We start from a 66-residue helical minibinder, modelled against enterochelin esterase from Actinomycetes. Every complex we discuss is a computer model, and every binding outcome is a prediction drawn from it.

Target sequence: MDGSVREVRVPVRGLGSAVSARVWSPADASDDEPLPLLLAHDGPEYDERADLTAYAAAMVAAGRLPRHRIALLAPGDRNAWYSANTAYAAGLCLAVVPALSAEFAVRGRPAGMGASLGALAMLHAQRRYPGTFGGLFLQSGSYFVPVYDHMEAGFDRFGRIVRWVSATRRATHAAETVPVVLTCGTFEENLRNNRLMGRALTRQRYPVRLVEAAGVHDWSSWRSCFDPYLTDLLAEAWRAA

Starting design: MEYFLKFYTEEELEKKIIDFFKDVVKDYLNNGGKLSEQEIEEYRNEYEFLIELYEIMREYEREKER

Folding the sequences together gives this model.
């Protein structure tokens, strides 16, 4: 953990509850020192199951990343919040990011990450509130398509996701483009979905890196993609900030 | 909630509200002229949040003028 963690709760009326984050900071940083910020959806599991803050500390010690903070976002009502929920996107971009920026001085625009529904939520927020994020790291995203995802049809948010994904893939341009890394395990059911989204974002002029690595839909496989792919994204996003 | 005042101008927030309506109409039309009860609730929640922030912004701007 080589740093300190502090919990922040940001009330969001549109969600009927607060968004909670555990904010990891370098051990010697004061709150008013401007540092880059990474937001991680499913933050506690990314840290507990994929060692995200240990990874970050190692990259800083190796000179591969600058000193930075990570906001480990608690998922809350995960299936509702992460399924193309416009109130969540508004809460994240208009309340959570500003509140974190007031609590911990943030240099530049935050980068954002997530896995599965969390990757969908992260992309959805960037598309809906352009200007908020400077780079996206999206693992095994739940970019559902009806012809491929019959097993998901019983999920009560499936139709919402499919419609949002379809509209997003069909768009001819984006209001803003930022660097995007997509990762997906080669044995995952959603590999085709991630290929399709990667191609769509590329057509819309996002700088896209699609990483297909041997792996499955789990935290171990996602952790294996942090170095070099998360590292490269953050180094680029925070250099250009 | 006043932290957003440092990150957004009144004009930017007005644009977000306009874009909200454009997106809702487009989603509605692309879905055969209907939205589920759940989708309506989520859009209502976003709308009410945007309006709340806009009213805070307007009050902030009026107080700056005094």
């Amino acid at each position: 953990m080589d740093g300190s963690v502090r919990e922040v709760r940001v009330p969001v009326r549109g969600l009927g509850s607060a968004v909670s984050a555990r904010v990891w900071s370098p051990a010697d940083a004061s709150d008013d020192e401007p540092l880059p910020l990474l937001l991680a959806h499913d933050g506690p599991e990314y840290d507990e199951r994929a060692d995200l803050t240990a990874y970050a500390a190692a990259m800083v010690a190796a000179g591969r990343l600058p000193r930075h903070r990570i906001a480990l976002l608690a998922p809350g009502d995960r299936n509702a919040w992460y399924s193309a929920n416009t109130a969540y996107a508004a809460g994240l971009c208009l309340a959570v990011v500003p509140a974190l920026s007031a609590e911990f001085a943030v240099r530049g625009r935050p980068a954002g990450m997530g896995a599965s529904l969390g990757a969908l939520a992260m992309l959805h927020a960037q598309r809906r509130y352009p200007g908020t994020f400077g780079g996206l790291f999206l693992q095994s995203g739940s970019y559902f398509v009806p012809v491929y995802d019959h097993m998901e049809a019983g999920f009560d948010r499936f139709g919402r996701i499919v419609r949002w994904v379809s509209a997003t893939r069909r768009a001819t341009h984006a209001a803003e483009t930022v660097p995007v890394v997509l990762t997906c395990g080669t044995f995952e059911e959603n590999l085709r979905n991630n290929r399709l989204m990667g191609r769509a974002l590329t057509r819309q002029r996002y700088p896209v890196r699609l990483v297909e690595a041997a792996g499955v839909h789990d935290w171990s496989s996602w952790r294996s993609c942090f170095d070099p792919y998360l590292t490269d994204l953050l180094a680029e996003a925070w250099r250009a900030a | 909630m006043e932290y957003f005042l440092k990150f957004y101008t009144e004009e930017e927030l007005e644009k977000k509200i306009i874009d909200f309506f454009k997106d809702v109409v487009k989603d509605y039309l692309n879905n055969g002229g209907k939205l589920s009860e759940q989708e309506i609730e989520e859009y209502r929640n976003e709308y009410e949040f945007l309006i709340e922030l806009y009213e805070i912004m307007r009050e902030y701007e009026r107080e700056k003028e005094r």

The binder's first helix lays Tyr3, Phe4 and Phe7 around target Pro98. Its second and third helices offer acidic side chains to target Arg128, Arg157, Arg160 and Arg163, while binder Phe49 and Leu53 cover the nonpolar stretch around target Ala90 and Leu94. Each mutant is built on, and compared with, the best so far, our working design.

## Mutant 1

For F4L+E42L, predicted affinity is far down. The model cannot place this binder reliably, so we reason from the old contacts. Binder Phe4 rests on target Pro98, and Glu42 forms a salt bridge with target Arg157, which leucine cannot do.

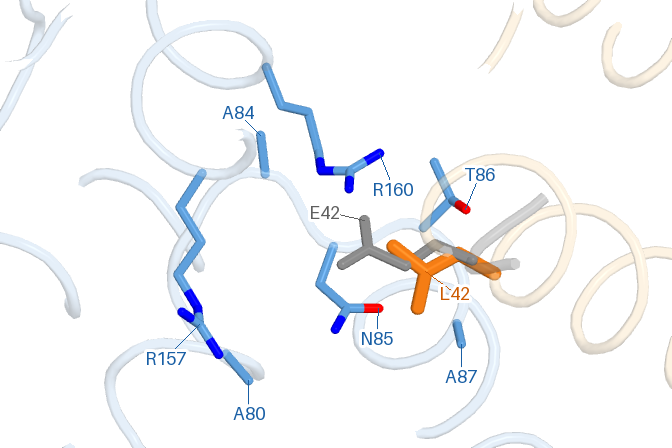
E42L near target Asn85 and Arg157, with the old side chain gray, the new one orange and target residues blue. These views use one predicted model apiece and draw its polar contacts as dashes; the text counts only contacts that most of the models share.

## Mutant 2

Predicted affinity for Q38M+Y43W+E46D is badly compromised, and no dependable pose emerges. Binder Gln38 normally hydrogen-bonds to target Arg157, and Tyr43 leans on target Thr86. Binder Glu46 links target Thr86, Tyr129 and Arg128, a network that the shorter aspartate may struggle to reach.

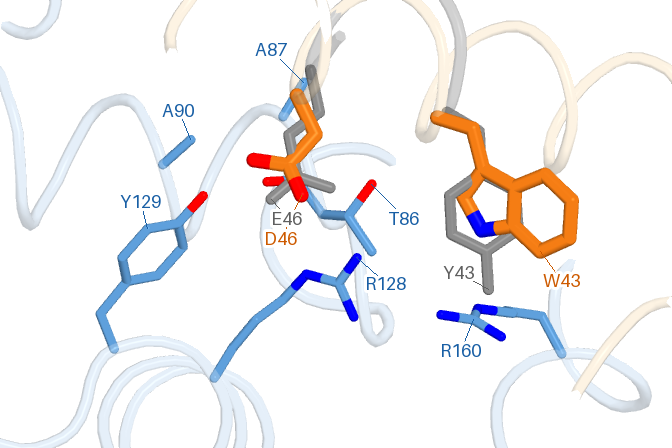
E46D and Y43W laid onto the earlier pose, near target Thr86, Arg128 and Tyr129.

## Mutant 3

Next we evaluate Y8F+Q38E, which is predicted to hurt binding. Without its hydroxyl, binder Phe8 still touches target Leu94 but cannot hydrogen-bond to the backbone of target Cys93. Binder Glu38 lets go of target Arg157, despite the complementary charge.

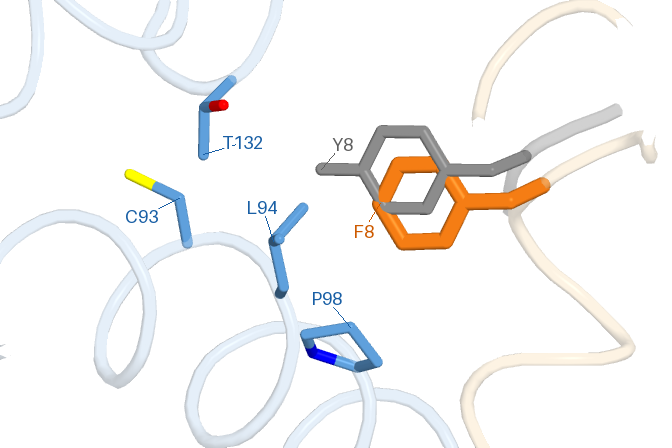
Y8F beside target Cys93 and Leu94.

## Mutant 4

With E39I+E42T, computed affinity drops sharply, and the binder's placement becomes uncertain. These replacements remove the carboxylates that pair with target Arg163 and Arg157, plausibly leaving that positive patch short of partners.

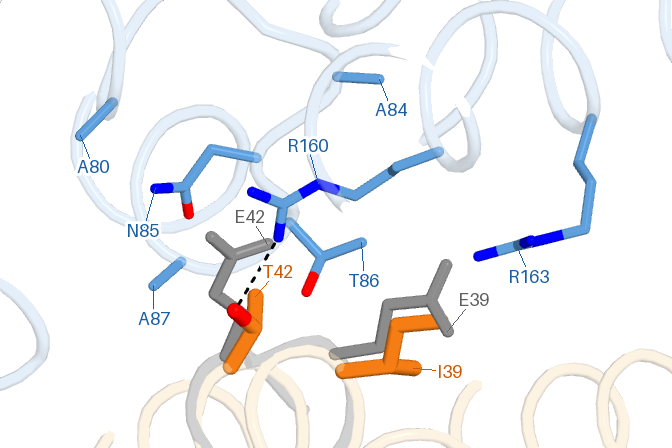
E42T and E39I near target Asn85, Arg160 and Arg163.

## Mutant 5

Expected affinity for E2N+E42D is improved. Binder position 2 has no lasting contact before or after. Binder Asp42 keeps the salt bridge to target Arg157 and adds a backbone hydrogen bond with target Thr86, so the shorter acid may contribute. Both replacements enter the working design.

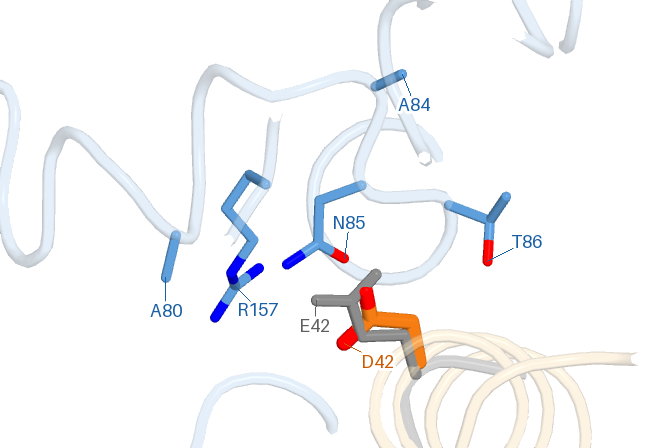
E42D beside target Asn85, Thr86 and Arg157.

## Mutant 6

We turn to L35I+E52Y+L53V, predicted to weaken binding. Binder Tyr52 still lies against target Arg13 but gives up the glutamate's salt bridge. Binder Val53 no longer reaches target Leu94, and Ile35 loses a faint touch on target Arg163. Extra packing by binder Phe49 apparently does not compensate.

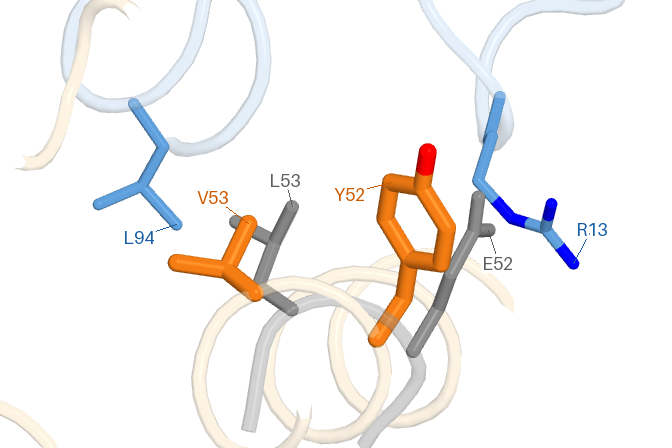
E52Y and L53V with target Arg13 and Leu94.

## Mutant 7

Y3M+F7L sends predicted affinity steeply down. Both new side chains still meet target Pro98, but position 3 loses target Ala99 and position 7 loses target Ser101. Removing two rings together probably leaves this surface too thinly covered.

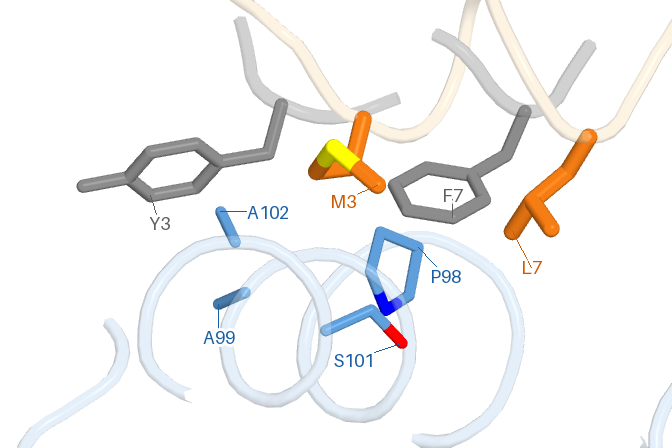
Y3M and F7L facing target Pro98, Ala99, Ser101 and Ala102.

## Mutant 8

Modelled affinity for D42V+L50M is severely compromised. The binder shifts, putting Val42 by target Arg169 and Leu196, and Met50 on target Arg199. The salt bridges to target Arg157 and Arg128 from binder positions 42 and 23 disappear, suggesting that the acid at 42 helps hold the pose.

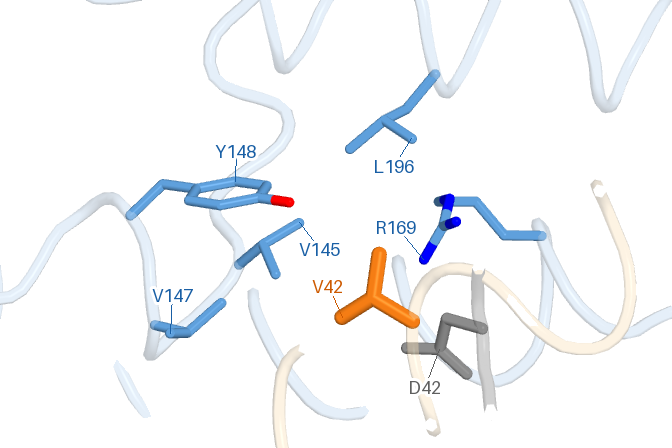
D42V near target Arg169 and Leu196, with the old binder laid onto the new pose.

## Mutant 9

K16N+N31W is predicted to hurt binding greatly, and leaves no trustworthy pose. Binder Lys16 lies along target Tyr129, and Asn31 against target Arg163. Asparagine may be too short for the first job, or tryptophan too bulky for the second.

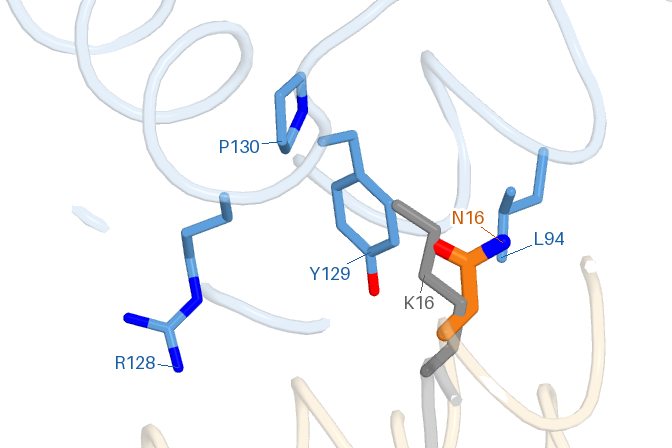
K16N near target Arg128 and Tyr129.

## Mutant 10

For Y3F+F49Y, computed affinity is far down. Binder Phe3 keeps the tyrosine's contacts, while Tyr49 loses target Ala95 and picks up target Arg13 and Gly14. Binder Asp42 and Glu46 also lose some packing. The added hydroxyl may suit this nonpolar spot poorly, though the contacts hardly explain so large a drop.

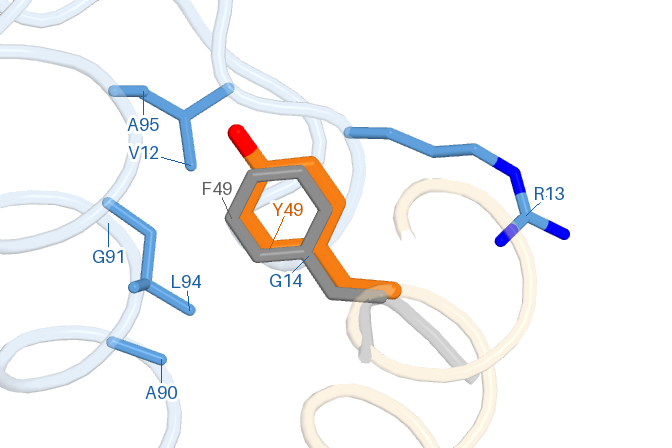
F49Y among target Val12, Arg13, Gly14, Ala90 and Ala95.

## Mutant 11

Predicted affinity for N30D+E48D+F49L is improved. Binder Leu49 keeps target Ala90 and trades target Val12 and Ala95 for Leu94, perhaps fitting more easily than a ring. The new aspartates only graze target Arg170 and Arg13, and binder Asp42 loses its bond to target Thr86. All three replacements are carried forward, with the credit undivided.

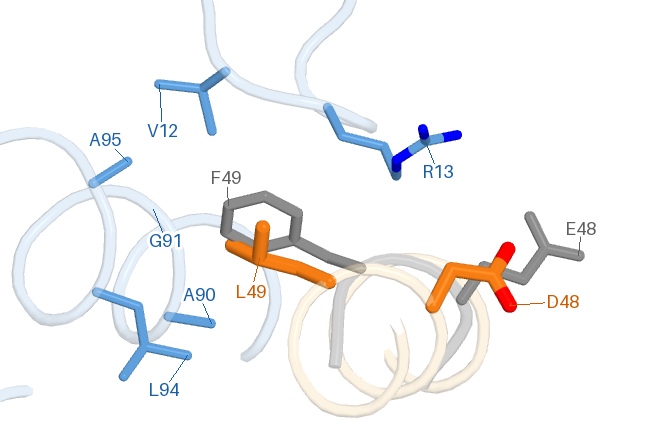
F49L and E48D near target Arg13, Ala90 and Leu94.

## Mutant 12

We evaluate N45Q+L49F, which is expected to hurt binding substantially. The longer Gln45 loses the asparagine's hydrogen bond to the backbone of target Gly14. With the ring restored, binder positions 49 and 50 both leave target Leu94. This fits a preference for leucine at 49, without isolating it.

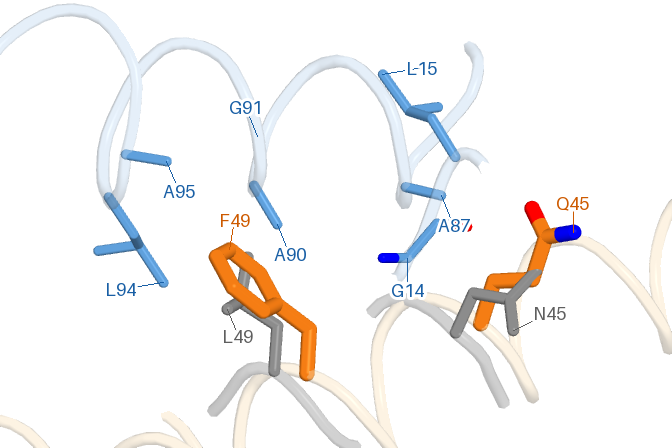
L49F and N45Q near target Gly14, Ala90 and Leu94.

## Mutant 13

With D42E+Y47F, predicted affinity is essentially flat. Binder Glu42 keeps the bridge to target Arg157 and hydrogen-bonds with target Asn85 and Thr86, while position 47 stays out of contact. Either acid seems acceptable here, and our working design retains aspartate.

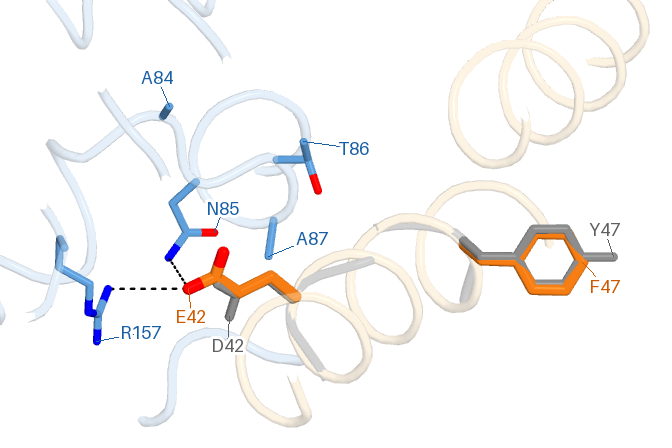
D42E and Y47F, with target Asn85, Thr86 and Arg157.

## Mutant 14

Computed affinity for F4Y+N31T+E39Q is heavily compromised, with no reliable placement. Glutamine cannot reproduce binder Glu39's salt bridge to target Arg163, which binder Asn31 also touches. Tyr4, meanwhile, adds a polar group where the binder meets target Pro98. Any of these could matter.

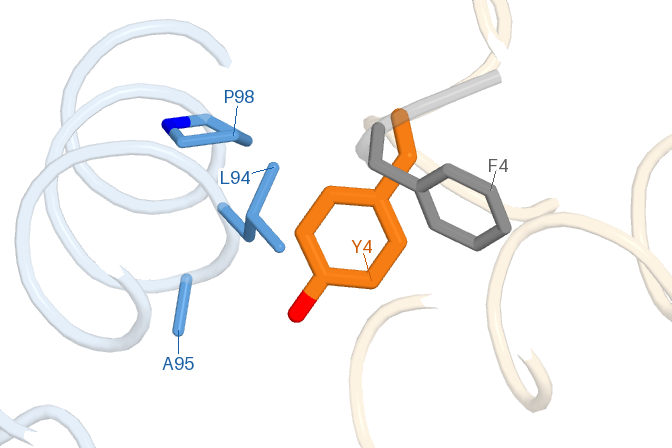
F4Y near target Leu94, Ala95 and Pro98.

## Mutant 15

D42L+E46H+L49F is predicted to hurt binding badly, and the pose is again unresolved. The acids that pair with target Arg157 and Arg128 from the binder's third helix are both gone, a likely cause alongside the returning ring at 49.

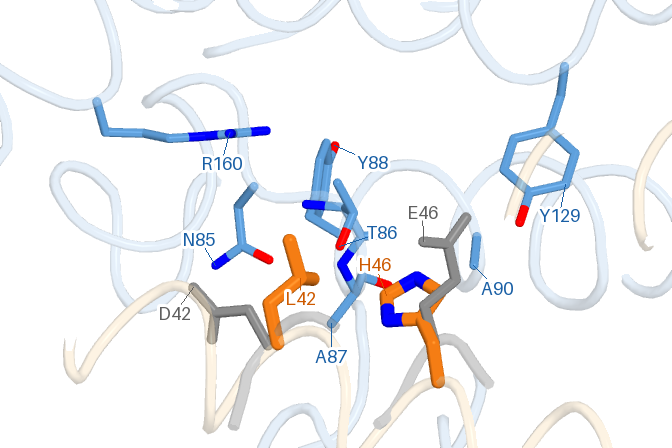
E46H and D42L laid onto the earlier pose, near target Asn85, Thr86 and Tyr129.

## Mutant 16

For Y3I+N45T, expected affinity stays about level. Binder Ile3 holds target Pro98 and Ala102 and adds Ser101. Binder Thr45 loses the hydrogen bond to target Gly14 but packs against it and target Ala87, so that bond appears dispensable here. Neither replacement is kept.

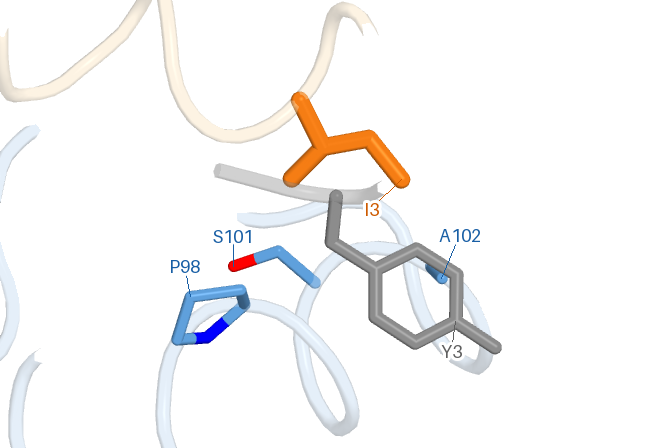
Y3I by target Pro98, Ser101 and Ala102, with the old binder laid onto the new pose.

## Mutant 17

Predicted affinity for Y3L+Q38W is essentially unaltered. Binder Leu3 exchanges target Pro98 for Ser101, and Trp38 spreads over target Arg157 and Arg160. As in the previous mutant, binder Tyr8 loses its bond to target Cys93 with no evident net cost. The working design stands.

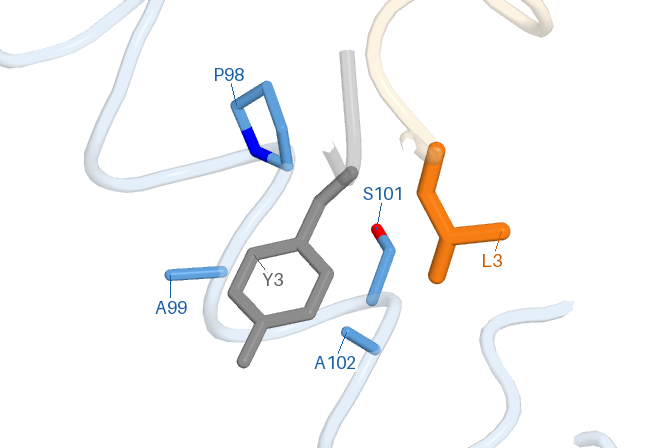
Y3L facing target Pro98, Ser101 and Ala102.

## Mutant 18

We evaluate Y8R+L53S, which is predicted to help binding. Binder Arg8 preserves the contacts with target Cys93 and Leu94 and adds a hydrogen bond to target Thr132. Nearby, binder Lys6 gains a bond to the backbone of target Val106, and Phe7 moves from target Pro98 to Pro110. These gains may outweigh Ser53 only brushing target Leu94. Both replacements stay.

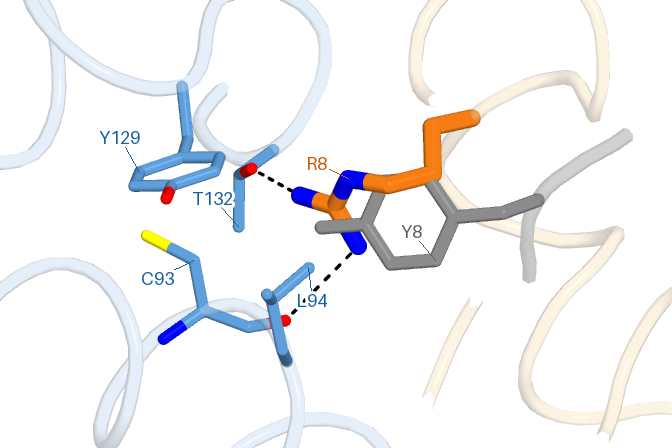
Y8R among target Cys93, Leu94, Tyr129 and Thr132.

## What the target asks for

Our best design carries E2N+Y8R+N30D+E42D+E48D+F49L+L53S. It has a confidently modelled interface and is predicted to bind far better than the starting design.

Final design: MNYFLKFRTEEELEKKIIDFFKDVVKDYLDNGGKLSEQEIEDYRNEYDLLIESYEIMREYEREKER

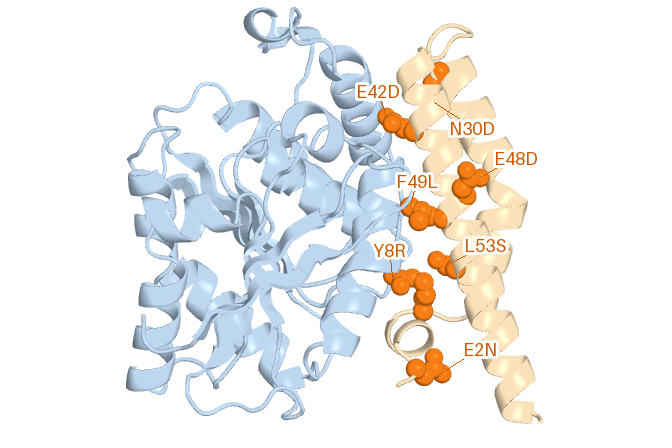
The final complex, target pale blue and binder pale orange, with side chains changed from the start as orange spheres.

Because replacements always come in groups, we read the lessons as trends. The predictions favor acids facing the target's arginines: binder Asp23 and Glu46 at Arg128, Asp27 and Glu39 at Arg160 and Arg163, and either acid at 42 for Arg157. Glutamate's reach seems to suit position 46, where it also bonds to target Thr86 and Tyr129.

They also favor nonpolar cover, with binder Leu49 and Leu50 over target Ala90 and Leu94, a ring at 7, and tyrosine or a branched hydrophobic side chain at 3. At binder position 8, they favor a long hydrogen-bond donor that reaches target Cys93 and Thr132.

What they advise against is removing the charge at binder positions 39, 42 or 46, returning a ring to 49, or stripping the rings from 3 and 7 together.